The target is the nucleotidyltransferase domain protein from bacterium ADurb.BinA186.

Target sequence: MGVLDGSNVILGRRYIEQACSKIFSRYPEVECAYLFGSYAQKAATGKSDVDILIVGVPQGIKFFALGADLEDALHKTVDLHTYRELVKNEVFAKEILLEGVKIYEKREKRPILCETNY

Starting minibinder: MSEKERRAIKRMITQLIRYLKRNRGFDEDNYSDKEFEDFMEYFFEKNLKNPKFRKRKKFSEKELEEFAKEFLDFIKEKKKQ

Backbone model:
Amino acid sequence: MGVLDGSNVILGRRYIEQACSKIFSRYPEVECAYLFGSYAQKAATGKSDVDILIVGVPQGIKFFALGADLEDALHKTVDLHTYRELVKNEVFAKEILLEGVKIYEKREKRPILCETNY
Amino acid sequence: MSEKERRAIKRMITQLIRYLKRNRGFDEDNYSDKEFEDFMEYFFEKNLKNPKFRKRKKFSEKELEEFAKEFLDFIKEKKKQ
């Protein structure tokens, strides 16, 4: 049931990027995502939520399924935000754009003359 | 409904979906957006007056189980039609 019982774990940024990228790849609507808030500011505590802004939004039930998958992967509460939600708050939008950390970008993979991408 | 209340409901729904996926074999691909929208309208109207929804960031496992039963019962009745 609970994987991390009462955990005060502070997640590492590389772990967040890897775990979230796996989840985002299953949601083709997501074009990119940014980490912000305490985790982006390197001020997170063990009780901190993980604040994520997505660009490109799954519709309907899939938006909530994405949030649920992220929470399951990170074992943390995830506050999932969209760019549209933030456009009406110019101060917060600028804060995210200036201080947010890109953790995912959807792109067509093109091998660089390599035999395999993995 | 206020933006704060909308955020609270979104958090509850996310927690419910996670609970359903972990404990009840829920797969979002097996449900239409219409079925889910109908449940959200039903659930919101039933629970809008409850201050618990307007103030809660996290729900207990017991609360989520009760919400899960409501969801599954609602979908079961819809599928009988």

All structures and effects described here come from computation, and none was measured in an experiment.

The first variant carries K21->R, in the binder's first helix, and its predicted binding is essentially unchanged. Arginine keeps the positive charge and the salt bridge that lysine makes with target D69. Nearby, binder R18 gains a bridge to target E71 while binder R22 loses one to target D72. The starting design remains the baseline.

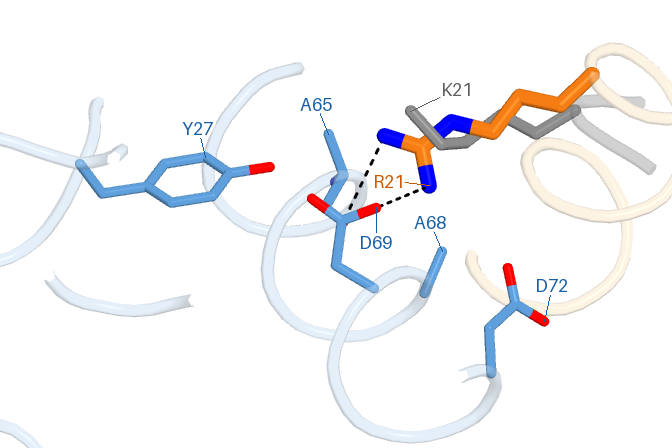
K21->R near target A65, D69 and D72, with the old side chain in gray, the new one in orange and target residues in blue. Dashes in these pictures mark polar contacts in a single prediction; only those that persist from model to model count as bonds in the text.

With N23->W, in the same helix, predicted binding is much weaker. The asparagine has no stable contact with the target, and the tryptophan variant cannot be placed on the target with confidence. A bulky aromatic group may disturb the binder's own structure, but the contacts offer no explanation.

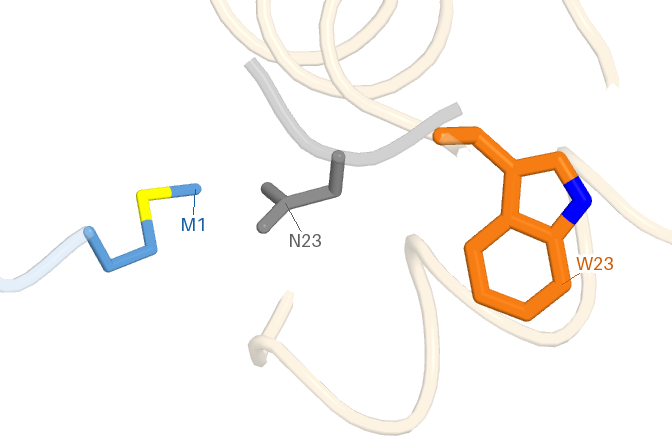
N23->W, shown with target M1.

K21->L is expected to hurt severely. Leucine cannot replace the salt bridge to target D69, and no reliable binding pose emerges. A purely hydrocarbon side chain is probably a poor neighbor for this exposed carboxylate.

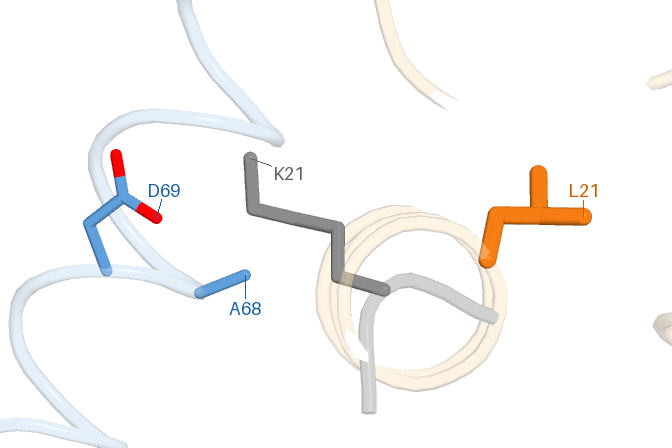
K21->L laid onto the earlier design's pose, beside target A68 and D69.

The double variant R22->V/E28->D is expected to be a weaker binder. In the first helix, valine gives up the arginine's salt bridge to target D72. In the following loop, the shorter aspartate still rests against target I61 but no longer reaches A65. Either loss could be responsible, since the substitutions arrive together.

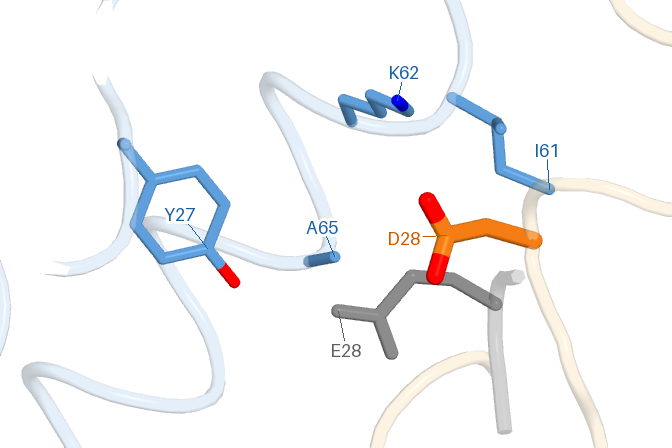
E28->D among target Y27, I61, K62 and A65.

F36->N, in the binder's second helix, leaves predicted binding about the same. Phenylalanine packs against target I61 and F64, whereas asparagine keeps only I61 and adds a backbone-to-backbone hydrogen bond with it. Binder E28 shifts from target I61 to K62, binder R18 pairs with target E71, and binder D33 comes near the like charge of target E29. These gains and losses may cancel, and the baseline stays as it is.

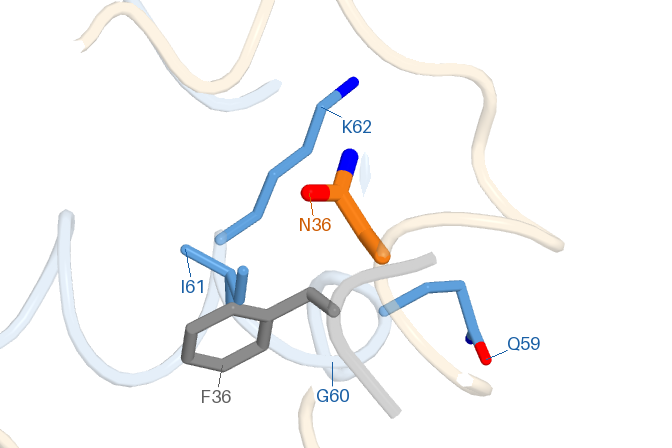
F36->N near target Q59, G60, I61 and K62, with the old binder laid onto the new pose.

Predicted binding is sharply reduced by K21->D. The lysine's bridge to target D69 disappears, and the complex has no dependable pose. Aspartate puts a negative charge where a positive one faced the target's carboxylate, so repulsion is a likely cause.

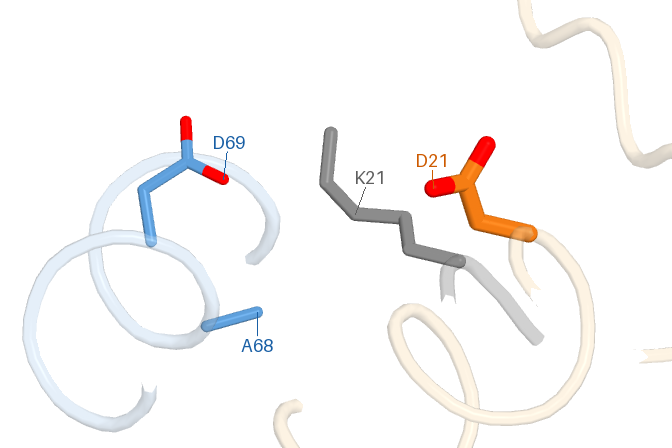
K21->D beside target A68 and D69.

D33->F/F36->L changes the second helix and is expected to give a far weaker binder. Binder D33 only grazes target Q59, G60 and I61, and its phenylalanine replacement packs against G60. Leucine at 36 retains both target partners, I61 and F64, while binder R18 gains a bridge to target E71. These contacts do not account for the drop, and neither substitution can be blamed individually.

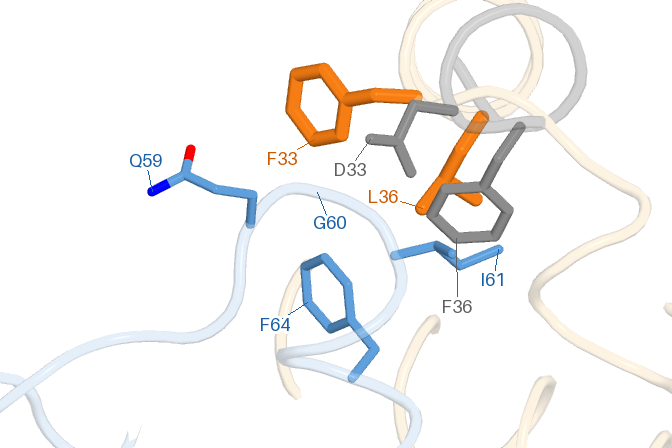
D33->F/F36->L with target Q59, G60, I61 and F64.

For K21->H, predicted binding is roughly unchanged. Histidine drops the bridge to target D69 and lies against A65 instead, while binder K10 and R18 gain bridges to target D79 and E71. The D69 bridge is therefore not indispensable. Histidine may succeed where leucine and aspartate fail because it is polar without being acidic, and the new bridges may compensate.

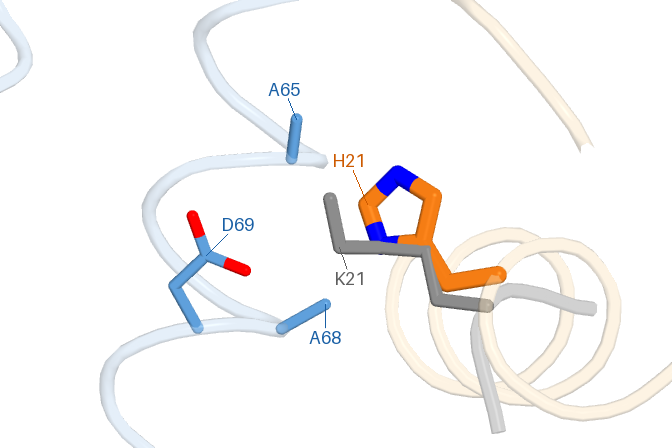
K21->H near target A65, A68 and D69.

F26->A, in the loop after the binder's first helix, is expected to hurt greatly. The phenylalanine ring packs against target I61, and alanine makes no lasting contact. The ring probably shields this hydrophobic side chain from water and may also support the loop. The starting design is still the baseline.

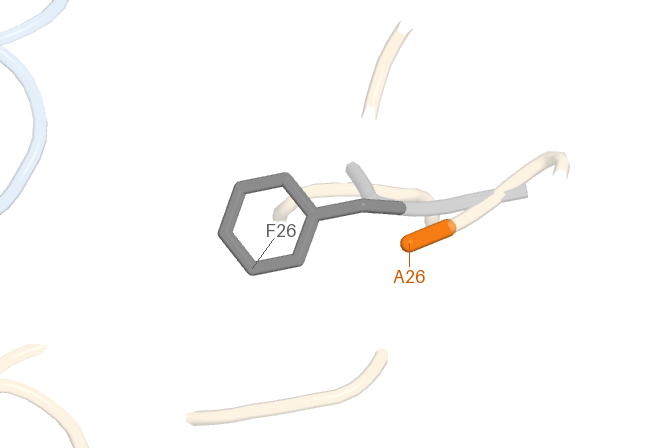
F26->A with the old binder laid onto the new pose, where no target residue is close enough to be drawn.

With I13->L, in the first helix, predicted binding is improved. Both isomers pack against target F64, but leucine branches farther from the backbone and generally suits a helix better. It may fit the ring more comfortably and adjust how the helix sits, which would agree with new bridges from binder K10 to target D79 and from binder R18 to target E71. Both bridges also accompany the neutral histidine variant, so they are unlikely to be the whole reason. This variant becomes the baseline.

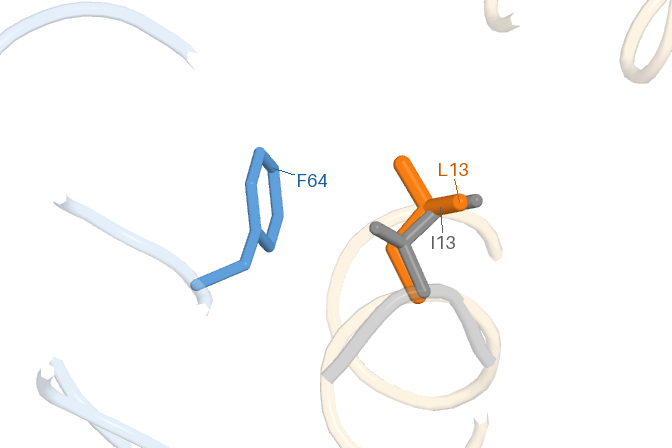
I13->L against target F64.

On this baseline, K21->Q/E28->N makes predicted binding weaker. Glutamine loses the bridge to target D69 and only brushes the surrounding helix. Binder E28 had a hydrogen bond to target Y27 and packed against I61 and A65, though close to the like charge of D69. Asparagine removes that repulsion but keeps only the I61 contact. A bridge from binder K57 to target D49 evidently does not compensate, and the cost cannot be divided between the substitutions.

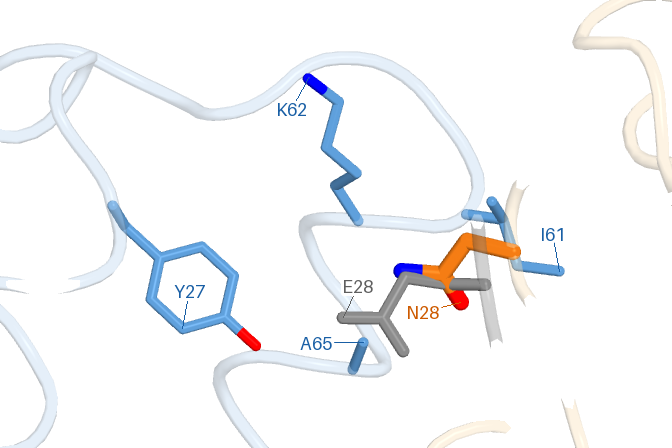
E28->N with target Y27, I61, K62 and A65.

I17->L, in the first helix, is expected to make little difference. Leucine covers the same target residues as isoleucine, I61, F64 and A65, and binder K21 adds a contact with A65. This hydrophobic patch seems to accept either shape, and the substitution is not carried forward.

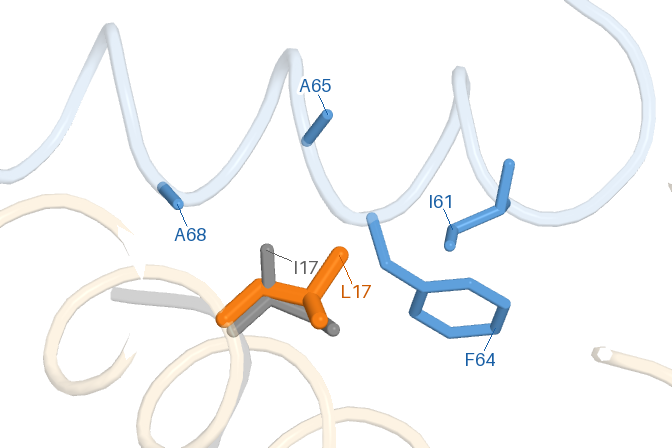
I17->L facing target I61, F64, A65 and A68.

R7->Y/T14->I, both in the first helix, is expected to produce a stronger binder. Binder R7 has no persistent partner, whereas tyrosine packs against and hydrogen-bonds to D79 on a target strand. Threonine at 14 contacts target G67, and isoleucine extends the packing to F64. Glycine leaves room on a helix surface, which a larger nonpolar side chain can plausibly fill. Binder R11 also gains a bridge to target E71, while binder K10 leaves target F64. The improvement belongs to the pair, and both substitutions join L13 in the new baseline.

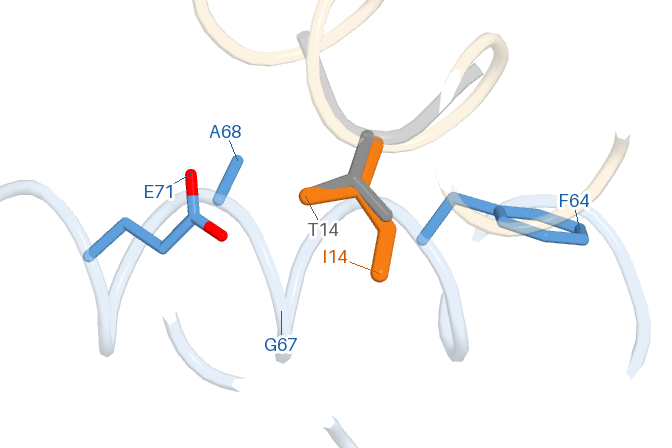
T14->I with target F64, G67, A68 and E71.

When K21->R is made on this baseline, predicted binding is reduced. The bridge to target D69 survives, and binder I14 gains packing on target A68 and E71, as does binder I17 on A68. Binder E28, however, loses its hydrogen bond to target Y27 as it moves away from D69. The larger arginine may displace this loop residue. A substitution that is neutral in one background can thus be costly in another.

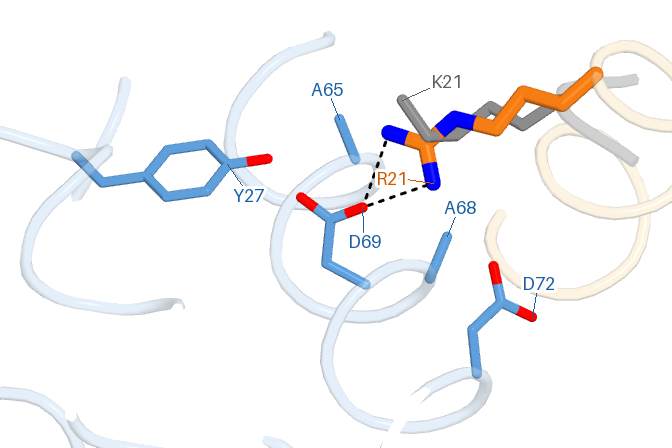
K21->R with target Y27, A65, A68, D69 and D72.

K21->R/E77->K is also expected to hurt. Position 77, in the binder's third helix, has no stable target contact with either charge. Arginine again bridges to target D69, and binder E28 again loses target Y27. Binder R11 loses its bridge to target E71, although binder K10, I14 and I17 gain some packing. Since K21->R alone is unfavorable here, the result says little about E77->K.

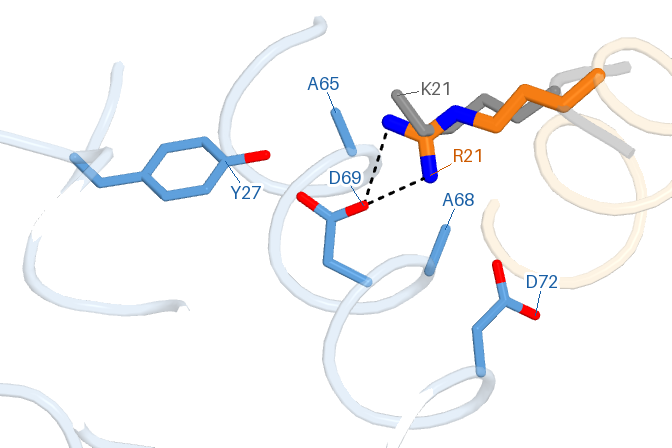
K21->R from the double variant, near target Y27, D69 and D72.

The K10->A variant, altered in the first helix, is expected to be a much weaker binder. Lysine packs against target F63, hydrogen-bonds to the backbone of L80 and forms a salt bridge with E85, while alanine merely grazes F64. The links from binder R11 to target E71 and from binder E28 to target Y27 also vanish, despite added packing elsewhere. Lysine probably suits this site because it combines a long nonpolar stem with a charged tip.

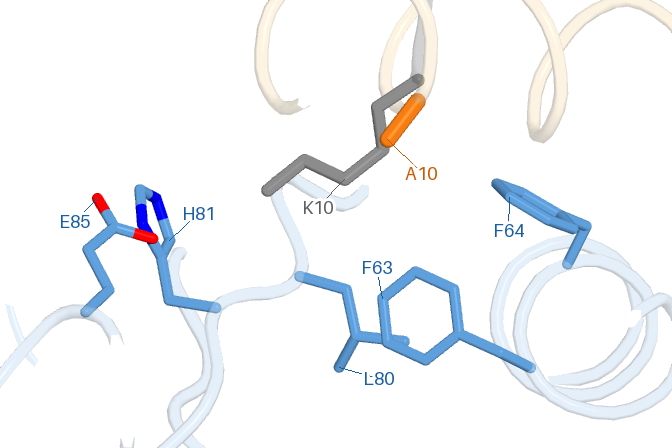
K10->A with target F63, F64, L80, H81 and E85.

Predicted binding is weaker for K21->R/E28->H. Arginine holds the bridge to target D69 and adds packing on A65. Histidine packs against target I61 and A65 and removes the charge conflict with D69, but lacks the glutamate's hydrogen bond to Y27. Bridges from binder R11 to target E71 and from binder D29 to target K62 are lost, as is binder I17's contact with A65. New packing by binder Y7, K10 and M40 does not appear to offset this. Arginine is already costly alone, so histidine's share is uncertain.

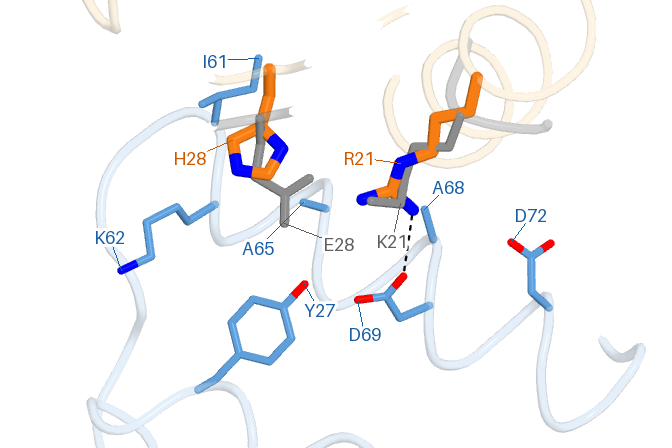
K21->R/E28->H with target Y27, I61, K62, A65 and D69.

I17->L/E28->H is expected to hurt as well. Leucine keeps target F64 and A65 but loses I61. Histidine packs against target Y27, I61 and A65 without the hydrogen bond, and binder D29 again loses its bridge to target K62, while binder K10 and I14 gain packing. Because I17->L was neutral on the previous baseline, suspicion falls on histidine and the lost polar contacts of the loop.

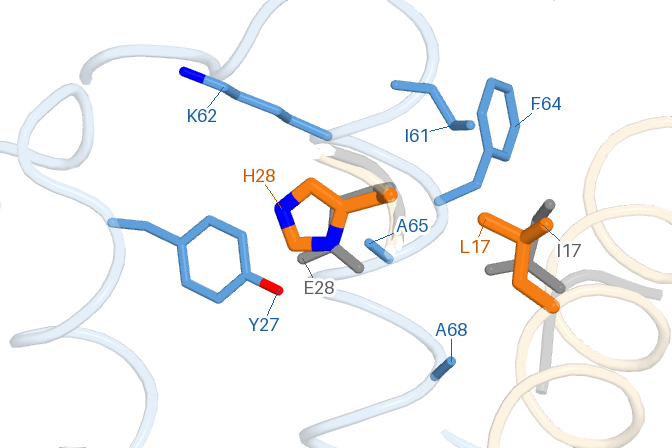
I17->L/E28->H with target Y27, I61, K62, F64 and A65.

With I17->L alone on the current baseline, predicted binding is practically unchanged. Leucine retains target I61, F64 and A65, and extra packing by binder K10, I14 and E28 brings no clear benefit. This supports the inference that E28->H, alone or in combination with leucine, causes the preceding loss. The baseline keeps isoleucine.

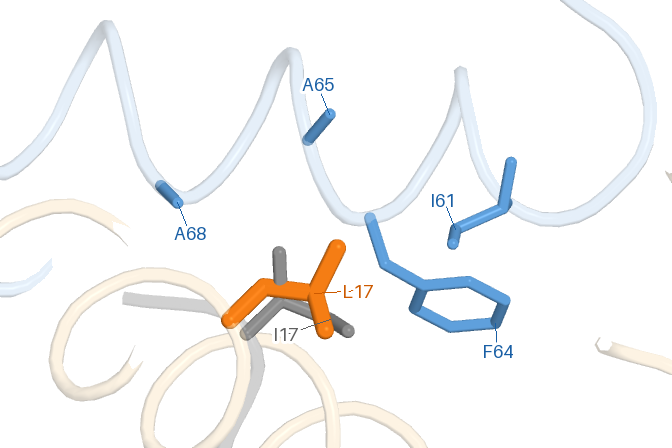
I17->L with target I61, F64, A65 and A68.

The best design overall is R7->Y/I13->L/T14->I. It is expected to be a stronger binder than the starting design, and its interface is modelled with confidence.

Final sequence: MSEKERYAIKRMLIQLIRYLKRNRGFDEDNYSDKEFEDFMEYFFEKNLKNPKFRKRKKFSEKELEEFAKEFLDFIKEKKKQ

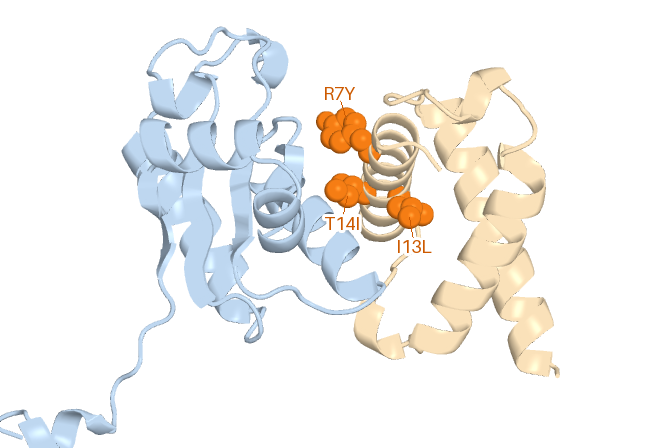
The final complex, with the target in pale blue, the binder in pale orange and the side chains that differ from the start as orange spheres.

The predictions favor a binder that covers the target's hydrophobic helix face at I61, F64, A65 and G67. Aliphatic side chains serve here, with leucine at binder position 13, isoleucine at 14 and either at 17. A large hydrophobic residue, F26, should stay against target I61. Binder F36 also covers this patch, although asparagine is tolerated there in the starting design.

Around the patch, the predictions favor partners for the target's acidic residues. Binder K10 is especially important, reaching target F63, the L80 backbone and E85. Binder R11, R18 and K21 pair with target E71, D72 and D69, respectively, and binder Y7, introduced together with I14, hydrogen-bonds to target D79. In the binder's loop, E28 and D29 engage target Y27 and K62, and every variant that replaces E28 has weaker predicted binding, though always with a second substitution present.

The changes to avoid are trimming binder K10 or F26 to alanine, placing leucine or aspartate at 21, placing tryptophan at 23, and combining D33->F with F36->L. Even arginine at 21 is disfavored once Y7, L13 and I14 are in place, so lysine remains the preferred partner for target D69.